User: The target is the transketolase C-terminal subunit from uncultured marine thaumarchaeote KM3_46_G10, possibly just one domain of it.

Target sequence: MARSKVPTVYSDSQEFEIGKGITLRDGNDCTIAATGITVKMALDAAEKLQQDGISCRVIDCFTIKPIDKDILEKSARETGGIVTCEEHNIMGGFGSAVAEVVSESYPVPIRRIGAQDKFGESARDNEIPQLLEKHGITSINIEKTVKDIRSKQ

Starting binder: SRERREQLSDLAYPLYRQALVLPEARRVFSRAIYRLAERNGFDVSEFSADMPFPEATELARRFNRFLFQ

Co-folded model of the target and the binder:
Amino acid sequence: MARSKVPTVYSDSQEFEIGKGITLRDGNDCTIAATGITVKMALDAAEKLQQDGISCRVIDCFTIKPIDKDILEKSARETGGIVTCEEHNIMGGFGSAVAEVVSESYPVPIRRIGAQDKFGESARDNEIPQLLEKHGITSINIEKTVKDIRSKQ
Amino acid sequence: SRERREQLSDLAYPLYRQALVLPEARRVFSRAIYRLAERNGFDVSEFSADMPFPEATELARRFNRFLFQ
């Protein structure tokens, strides 16, 4: 029996596999699909939404190309809506790949959170949070977007 | 090819960014970068799939250089 000093979101035996995501938090009210740095934001948003009685599924998709089609279809069918979050440009990125898969397998409302355009600002270590906030890549905006997508169902 | 190299780099970068802010993901990152490097012809004999995060970061840097040398 292993003792953990901090509860983990991933099991100790969790493996990475290209094209396979993992469900980090279960829920049936909405799916938050995230990559990279936004996975933590998604988990934080889901915790706060639970306090409002909204139970969100959080999936860590790991890879964008190829994307895990099976986890996306299952999540769309079981939750009825998907919010995607990524720190990169949403044109040709994670959110676009999710929308492409879901529209052809089990169409549900999708909202995409990420950078809107590649023009403009370069990120530095101390400027990354400001750039993320400028593009709405925040835990607070994930919460708002989940509530918005549910109000239109 | 250049497209293949860019695709491999694009797989690794988000995993690294995730591990920076979510310590719980660091073992997954170590395993991911190890498997990506191993399967794409990089010599991983100096590393372990369960390596600590600083070592995994070093492998990622070396693998990126390998891709674009």

Every structure and binding effect here is computed, not measured.

What's L15V/L36R likely to do to binding? The binder's L15 packs against target F16 and F62, and its L36 against target I18.

Advisor: Likely diminish it greatly. The variant has no reliable pose. Valine shortens one hydrophobic contact and arginine brings charge to another, and either could be responsible.

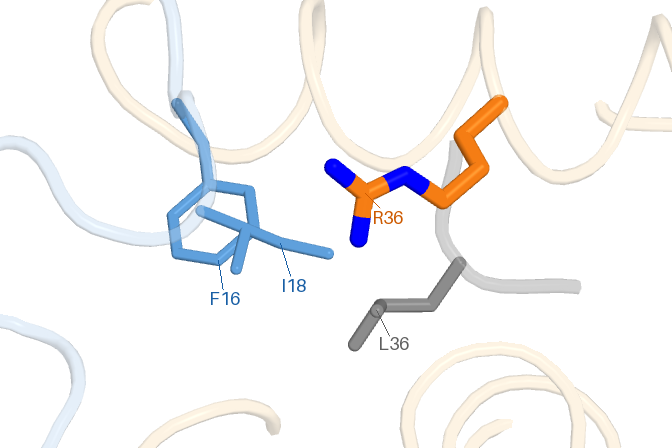
L36R near target F16 and I18, overlaid on the earlier pose, with the old side chain gray, the new one orange and target residues blue. In every panel, a dashed line is a polar contact in that particular model; some don't hold up in repeat predictions, and the text doesn't count them.

User: Does R17M/L36M compromise predicted binding relative to the incumbent, still the starting design? R17 lies against target I37 and forms a salt bridge with E87, while L36 touches target I18.

Advisor: Yes, it compromises it, leaving the placement uncertain. Methionine preserves hydrophobic character at 36 but cannot pair with E87 from 17, which may be the cost.

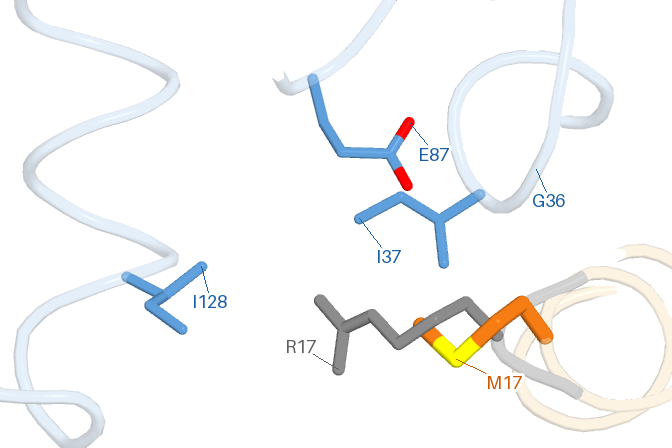
R17M with target I37 and E87.

User: Does R17K/V21I make a better or a worse binder? R17 pairs with target E87, and V21 rests on target I37 and K40.

Advisor: A much worse one, by prediction, with no dependable pose. Both mutations are conservative, so arginine's reach, valine's small size or both may matter.

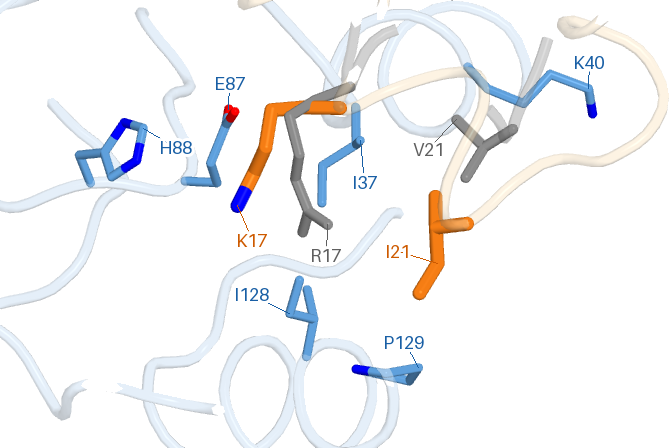
R17K/V21I with target I37, K40 and E87.

User: Up, down or flat: predicted binding after E24L/R31H? E24 grazes target V6, P7, V9 and Y10, and R31 hydrogen-bonds to the target backbone at D12 and Q14.

Advisor: Sharply down, and the binder finds no clear position. Histidine may be too short for those backbone bonds, though removing E24's charge could also contribute.

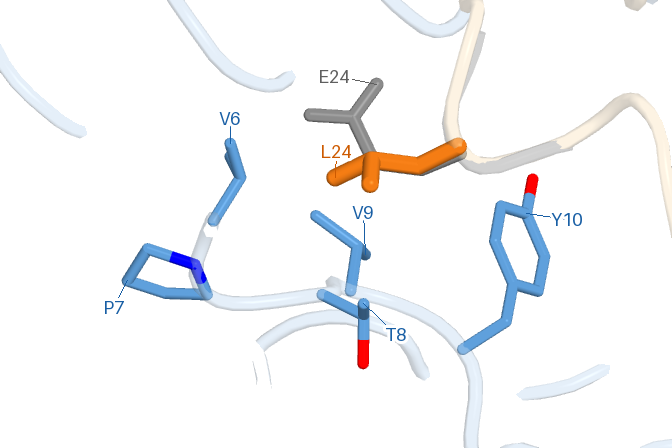
E24L overlaid on the earlier pose near target V9 and Y10.

User: What's V21L/R31E likely to do? V21 meets target I37 and K40, and R31 binds the backbone of the target's D12 loop.

Advisor: Likely diminish binding severely, with no trustworthy pose. Glutamate cannot donate arginine's hydrogen bonds and may be repelled by that acidic loop. Leucine could also crowd I37.

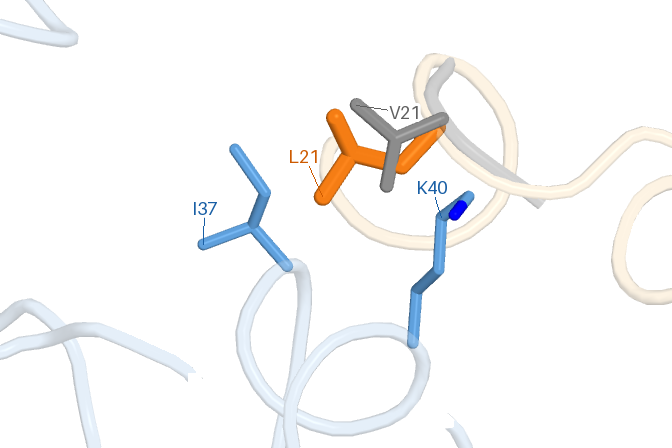
V21L overlaid on the earlier pose near target I37 and K40.

User: Does R17K/V28M compromise predicted binding? R17 contacts target I37 and E87, and V28 sits against target Y10, Q14 and F62.

Advisor: Yes, badly, and the docking is unresolved. Lysine again appears in a losing variant, but methionine might equally be too long for the space beside Y10.

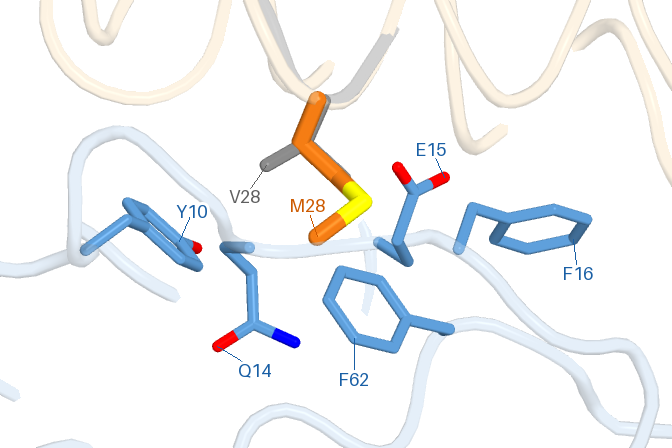
V28M overlaid on the earlier pose near target Y10, Q14 and F62.

User: Is L22Q/L36F expected to bind better or worse? The binder's loop residue L22 touches target K40 and L43, and L36 touches target I18.

Advisor: Far worse, with no convincing placement. Glutamine may fit poorly beside K40, or the phenylalanine ring beside I18. The pair doesn't tell us which.

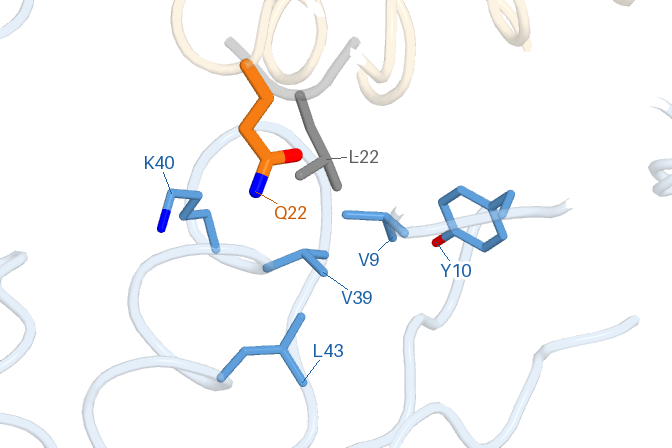
L22Q with target K40 and L43.

User: Up, down or flat after L15N/A32P? Both original residues pack against target F16, and L15 also reaches F62.

Advisor: Predicted binding goes steeply down, without a settled pose. Asparagine is a poor partner for that aromatic patch, and proline may distort the binder's second helix.

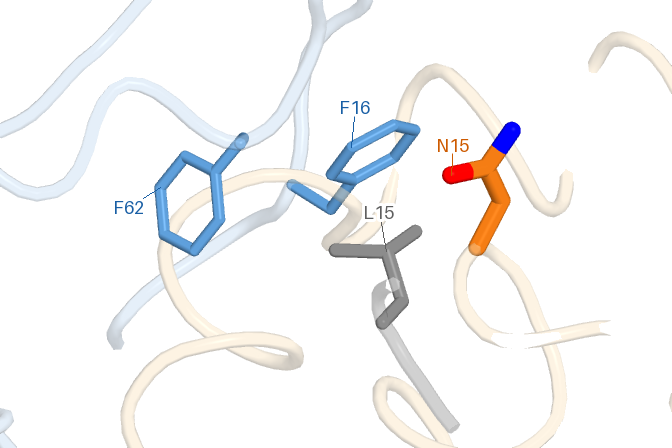
L15N overlaid on the earlier pose near target F16 and F62.

User: What's L11K/V21Y likely to do? L11 contacts target T63, and V21 contacts target I37 and K40.

Advisor: Likely diminish binding heavily. No credible pose emerges. Lysine puts charge into a packing position, and tyrosine may be too bulky against I37.

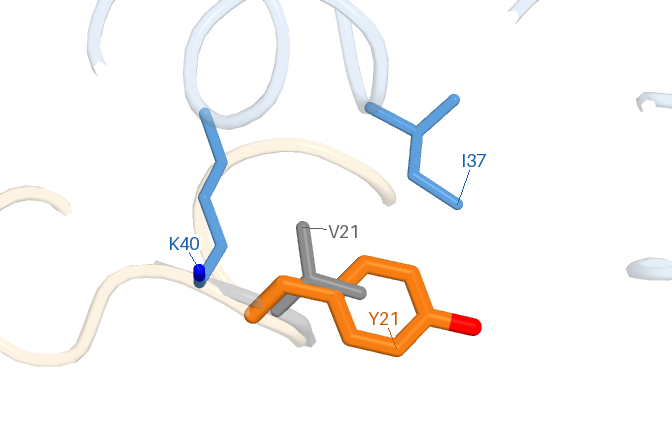
V21Y overlaid on the earlier pose near target I37 and K40.

User: Does Q18N/L22N compromise predicted binding? Q18 hydrogen-bonds to target Y10 and D60 and packs against G36 and V39. L22 lies on target K40 and L43.

Advisor: No, it's an improvement, and becomes the incumbent. N18 keeps target Y10 and V39, while N22 keeps only K40. The binder's Q7 and L8 now reach target I18, and L11 reaches E17. Meanwhile, V28 leaves target Q14 and F62, and L36 leaves I18. The shorter, polar pair may let the first helix settle more favorably, though neither mutation can be credited alone.

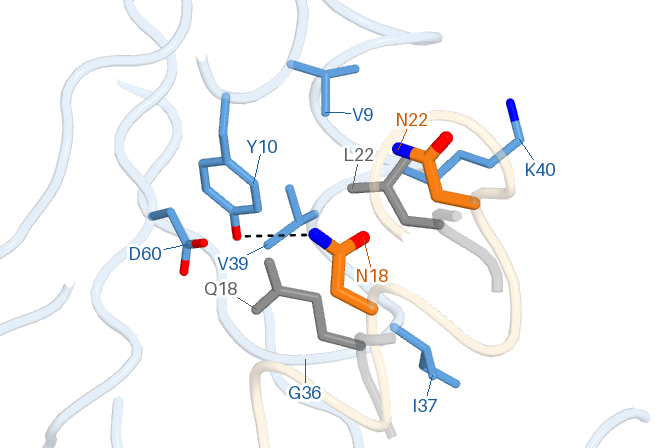
Q18N/L22N with target Y10, V39, K40 and D60.

User: Does adding L11K/Y13V make a better or a worse binder? L11 now nestles among target F16, E17, I18, F62 and T63, while Y13 has no consistent target contact.

Advisor: A far worse one in the prediction, with its position undetermined. As with the earlier L11K variant, a charge in this largely hydrophobic patch is a plausible cause, though Y13V might disturb the helix.

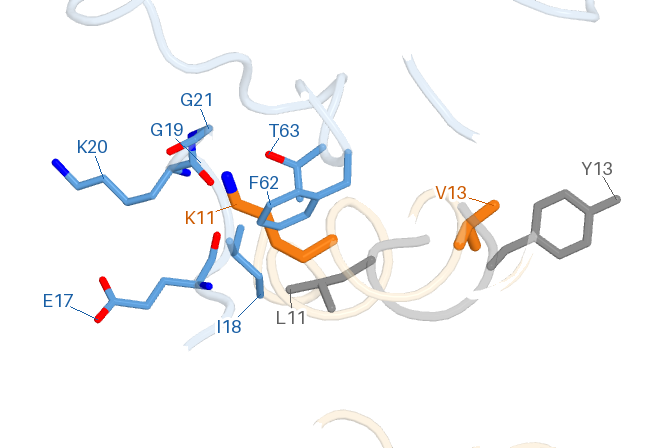
L11K/Y13V overlaid on the earlier pose near target I18, F62 and T63.

User: Up, down or flat after V21I/V28I? V21 touches target I37, and V28 touches target Y10 and F16.

Advisor: Predicted binding is well down, with no reliable pose. Each residue grows by just one carbon, suggesting that at least one site has little spare room.

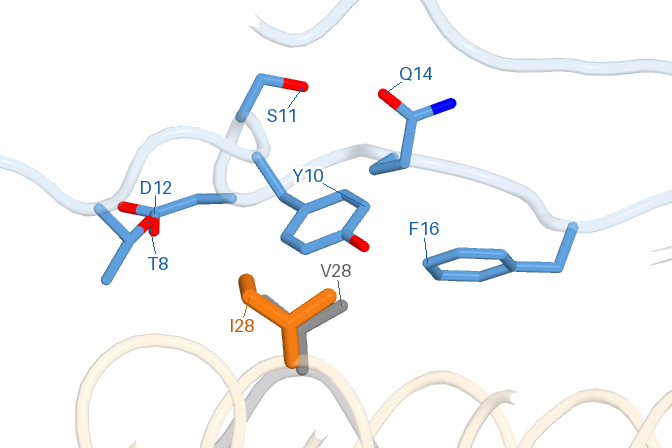
V28I with target Y10 and F16.

User: What's S30P/T57V likely to do? They sit in the binder's second and third helices, and neither contacts the target consistently.

Advisor: Likely enhance binding greatly, so this becomes the incumbent. Neither new residue touches the target steadily either. Elsewhere, N18 gains target G36, and R27 bonds to the target's Y10 backbone and forms a salt bridge with D12, as R31 loses its D12 backbone bond. The mutations may subtly reshape the binder, but direct contacts don't explain the gain.

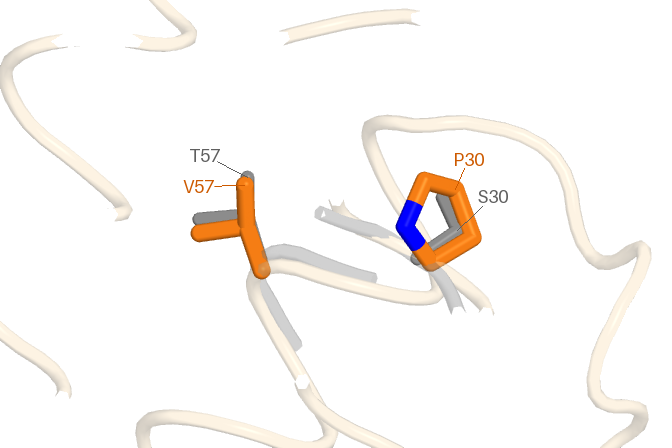
S30P/T57V, with no target residue close enough to draw.

User: Does Q7V/L8Y compromise predicted binding? Both original residues pack on target I18, and Q7 also meets P66.

Advisor: Yes, severely. The pose shifts, neither replacement holds a target contact, and L11 loses target F16, E17 and F62. This end of the first helix probably helps keep L11 seated.

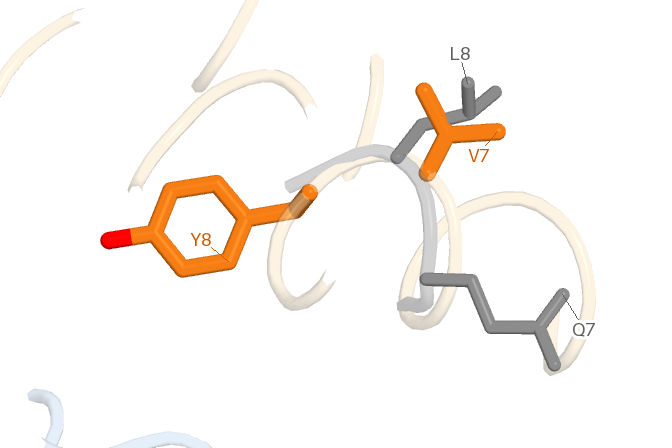
Q7V/L8Y, with the old binder overlaid on the new pose and no target residue close enough to draw.

User: Is N18L/N22D expected to bind better or worse? N18 hydrogen-bonds to target Y10 and touches G36 and V39, while N22 touches target K40.

Advisor: Much worse, with no dependable placement. Aspartate looks like a natural partner for K40, but leucine cannot keep the Y10 bond, which may outweigh any such benefit.

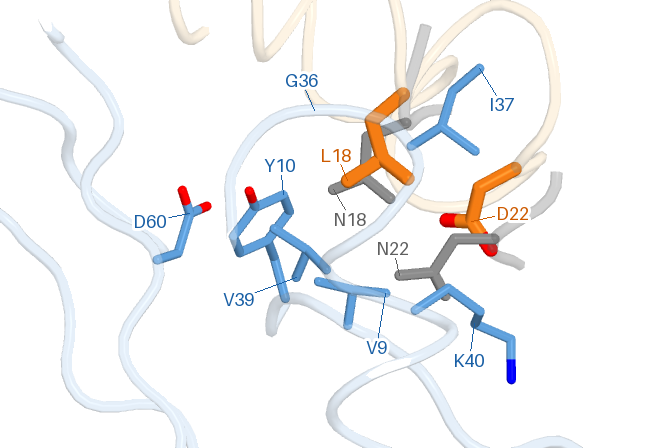
N18L/N22D with target Y10, V39 and K40.

User: Up, down or flat after P14E/M51L? P14, in the first helix, packs on target F62. M51 is a loop residue without steady target contact.

Advisor: Predicted binding is up, making this the incumbent. E14 keeps F62 and adds a hydrogen bond to the target's G36 backbone, while L51 stays off the interface. The binder's E24 gains a bond to the target's V9 backbone and R31 a salt bridge with target E15, although L15 loses F62. New polar contacts and a more regular helix may help, but M51L could share the credit.

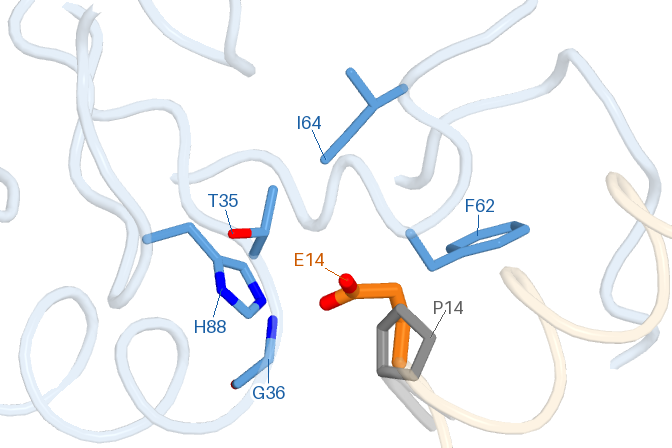
P14E with target G36 and F62.

User: What's L11V/N18I likely to do? L11 packs against target F16, I18, F62 and T63. N18 bonds to target Y10 and touches G36 and V39.

Advisor: Likely diminish binding greatly, leaving no clear pose. Valine may underfill the hydrophobic patch, and isoleucine, like leucine, cannot hydrogen-bond to Y10.

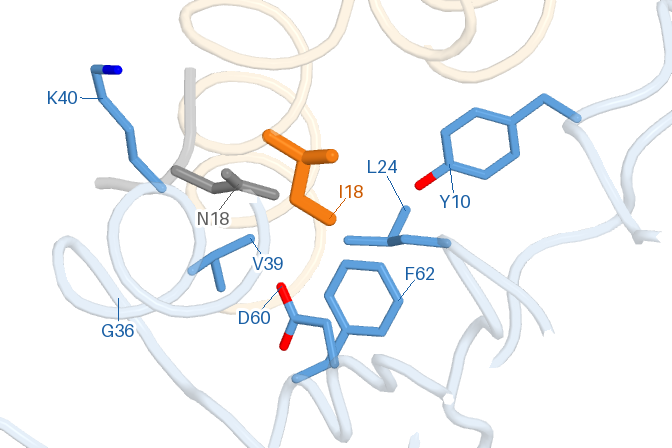
N18I with target Y10, G36 and V39.

User: Which design is best overall, and what does this target want?

Advisor: The best carries Q18N/L22N, S30P/T57V and P14E/M51L. Its modelled interface is confident, and it is predicted to bind far better than the start.

Final binder: SRERREQLSDLAYELYRNALVNPEARRVFPRAIYRLAERNGFDVSEFSADLPFPEAVELARRFNRFLFQ

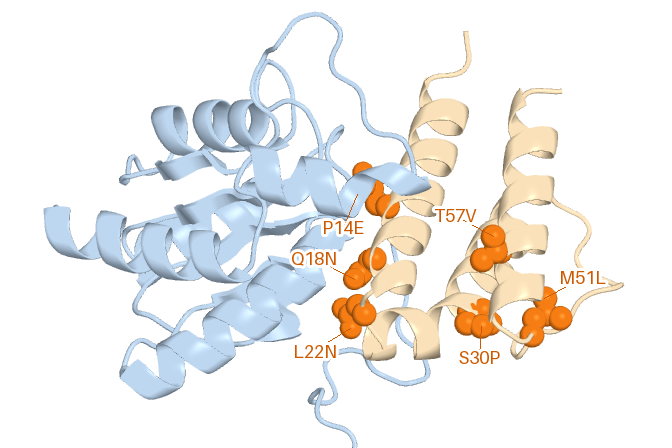
The final complex, with the target pale blue, the binder pale orange and the changed side chains as orange spheres.

The predictions favor hydrophobic packing around target F16, I18 and F62, supplied by the binder's L8, L11, L15, V28 and A32, with Q7 alongside. They also favor a small valine at 21 against target I37.

Polar contacts surround that patch. The binder's N18 bonds to target Y10, E14 to the G36 backbone and E24 to the V9 and Y10 backbone, while N22 rests on K40. Arginines suit the target's acidic residues: R17 pairs with E87, R27 with D12, and R31, R35 and R39 with E15. P30 and V57 are worth keeping together despite lying off the interface.

The predictions discourage lysine at 11, shorter side chains at 11 or 15, larger ones at 21 or 28, hydrophobic residues at 18, and replacing R17 or R31. Because every variant pairs mutations, each single-position preference remains an inference.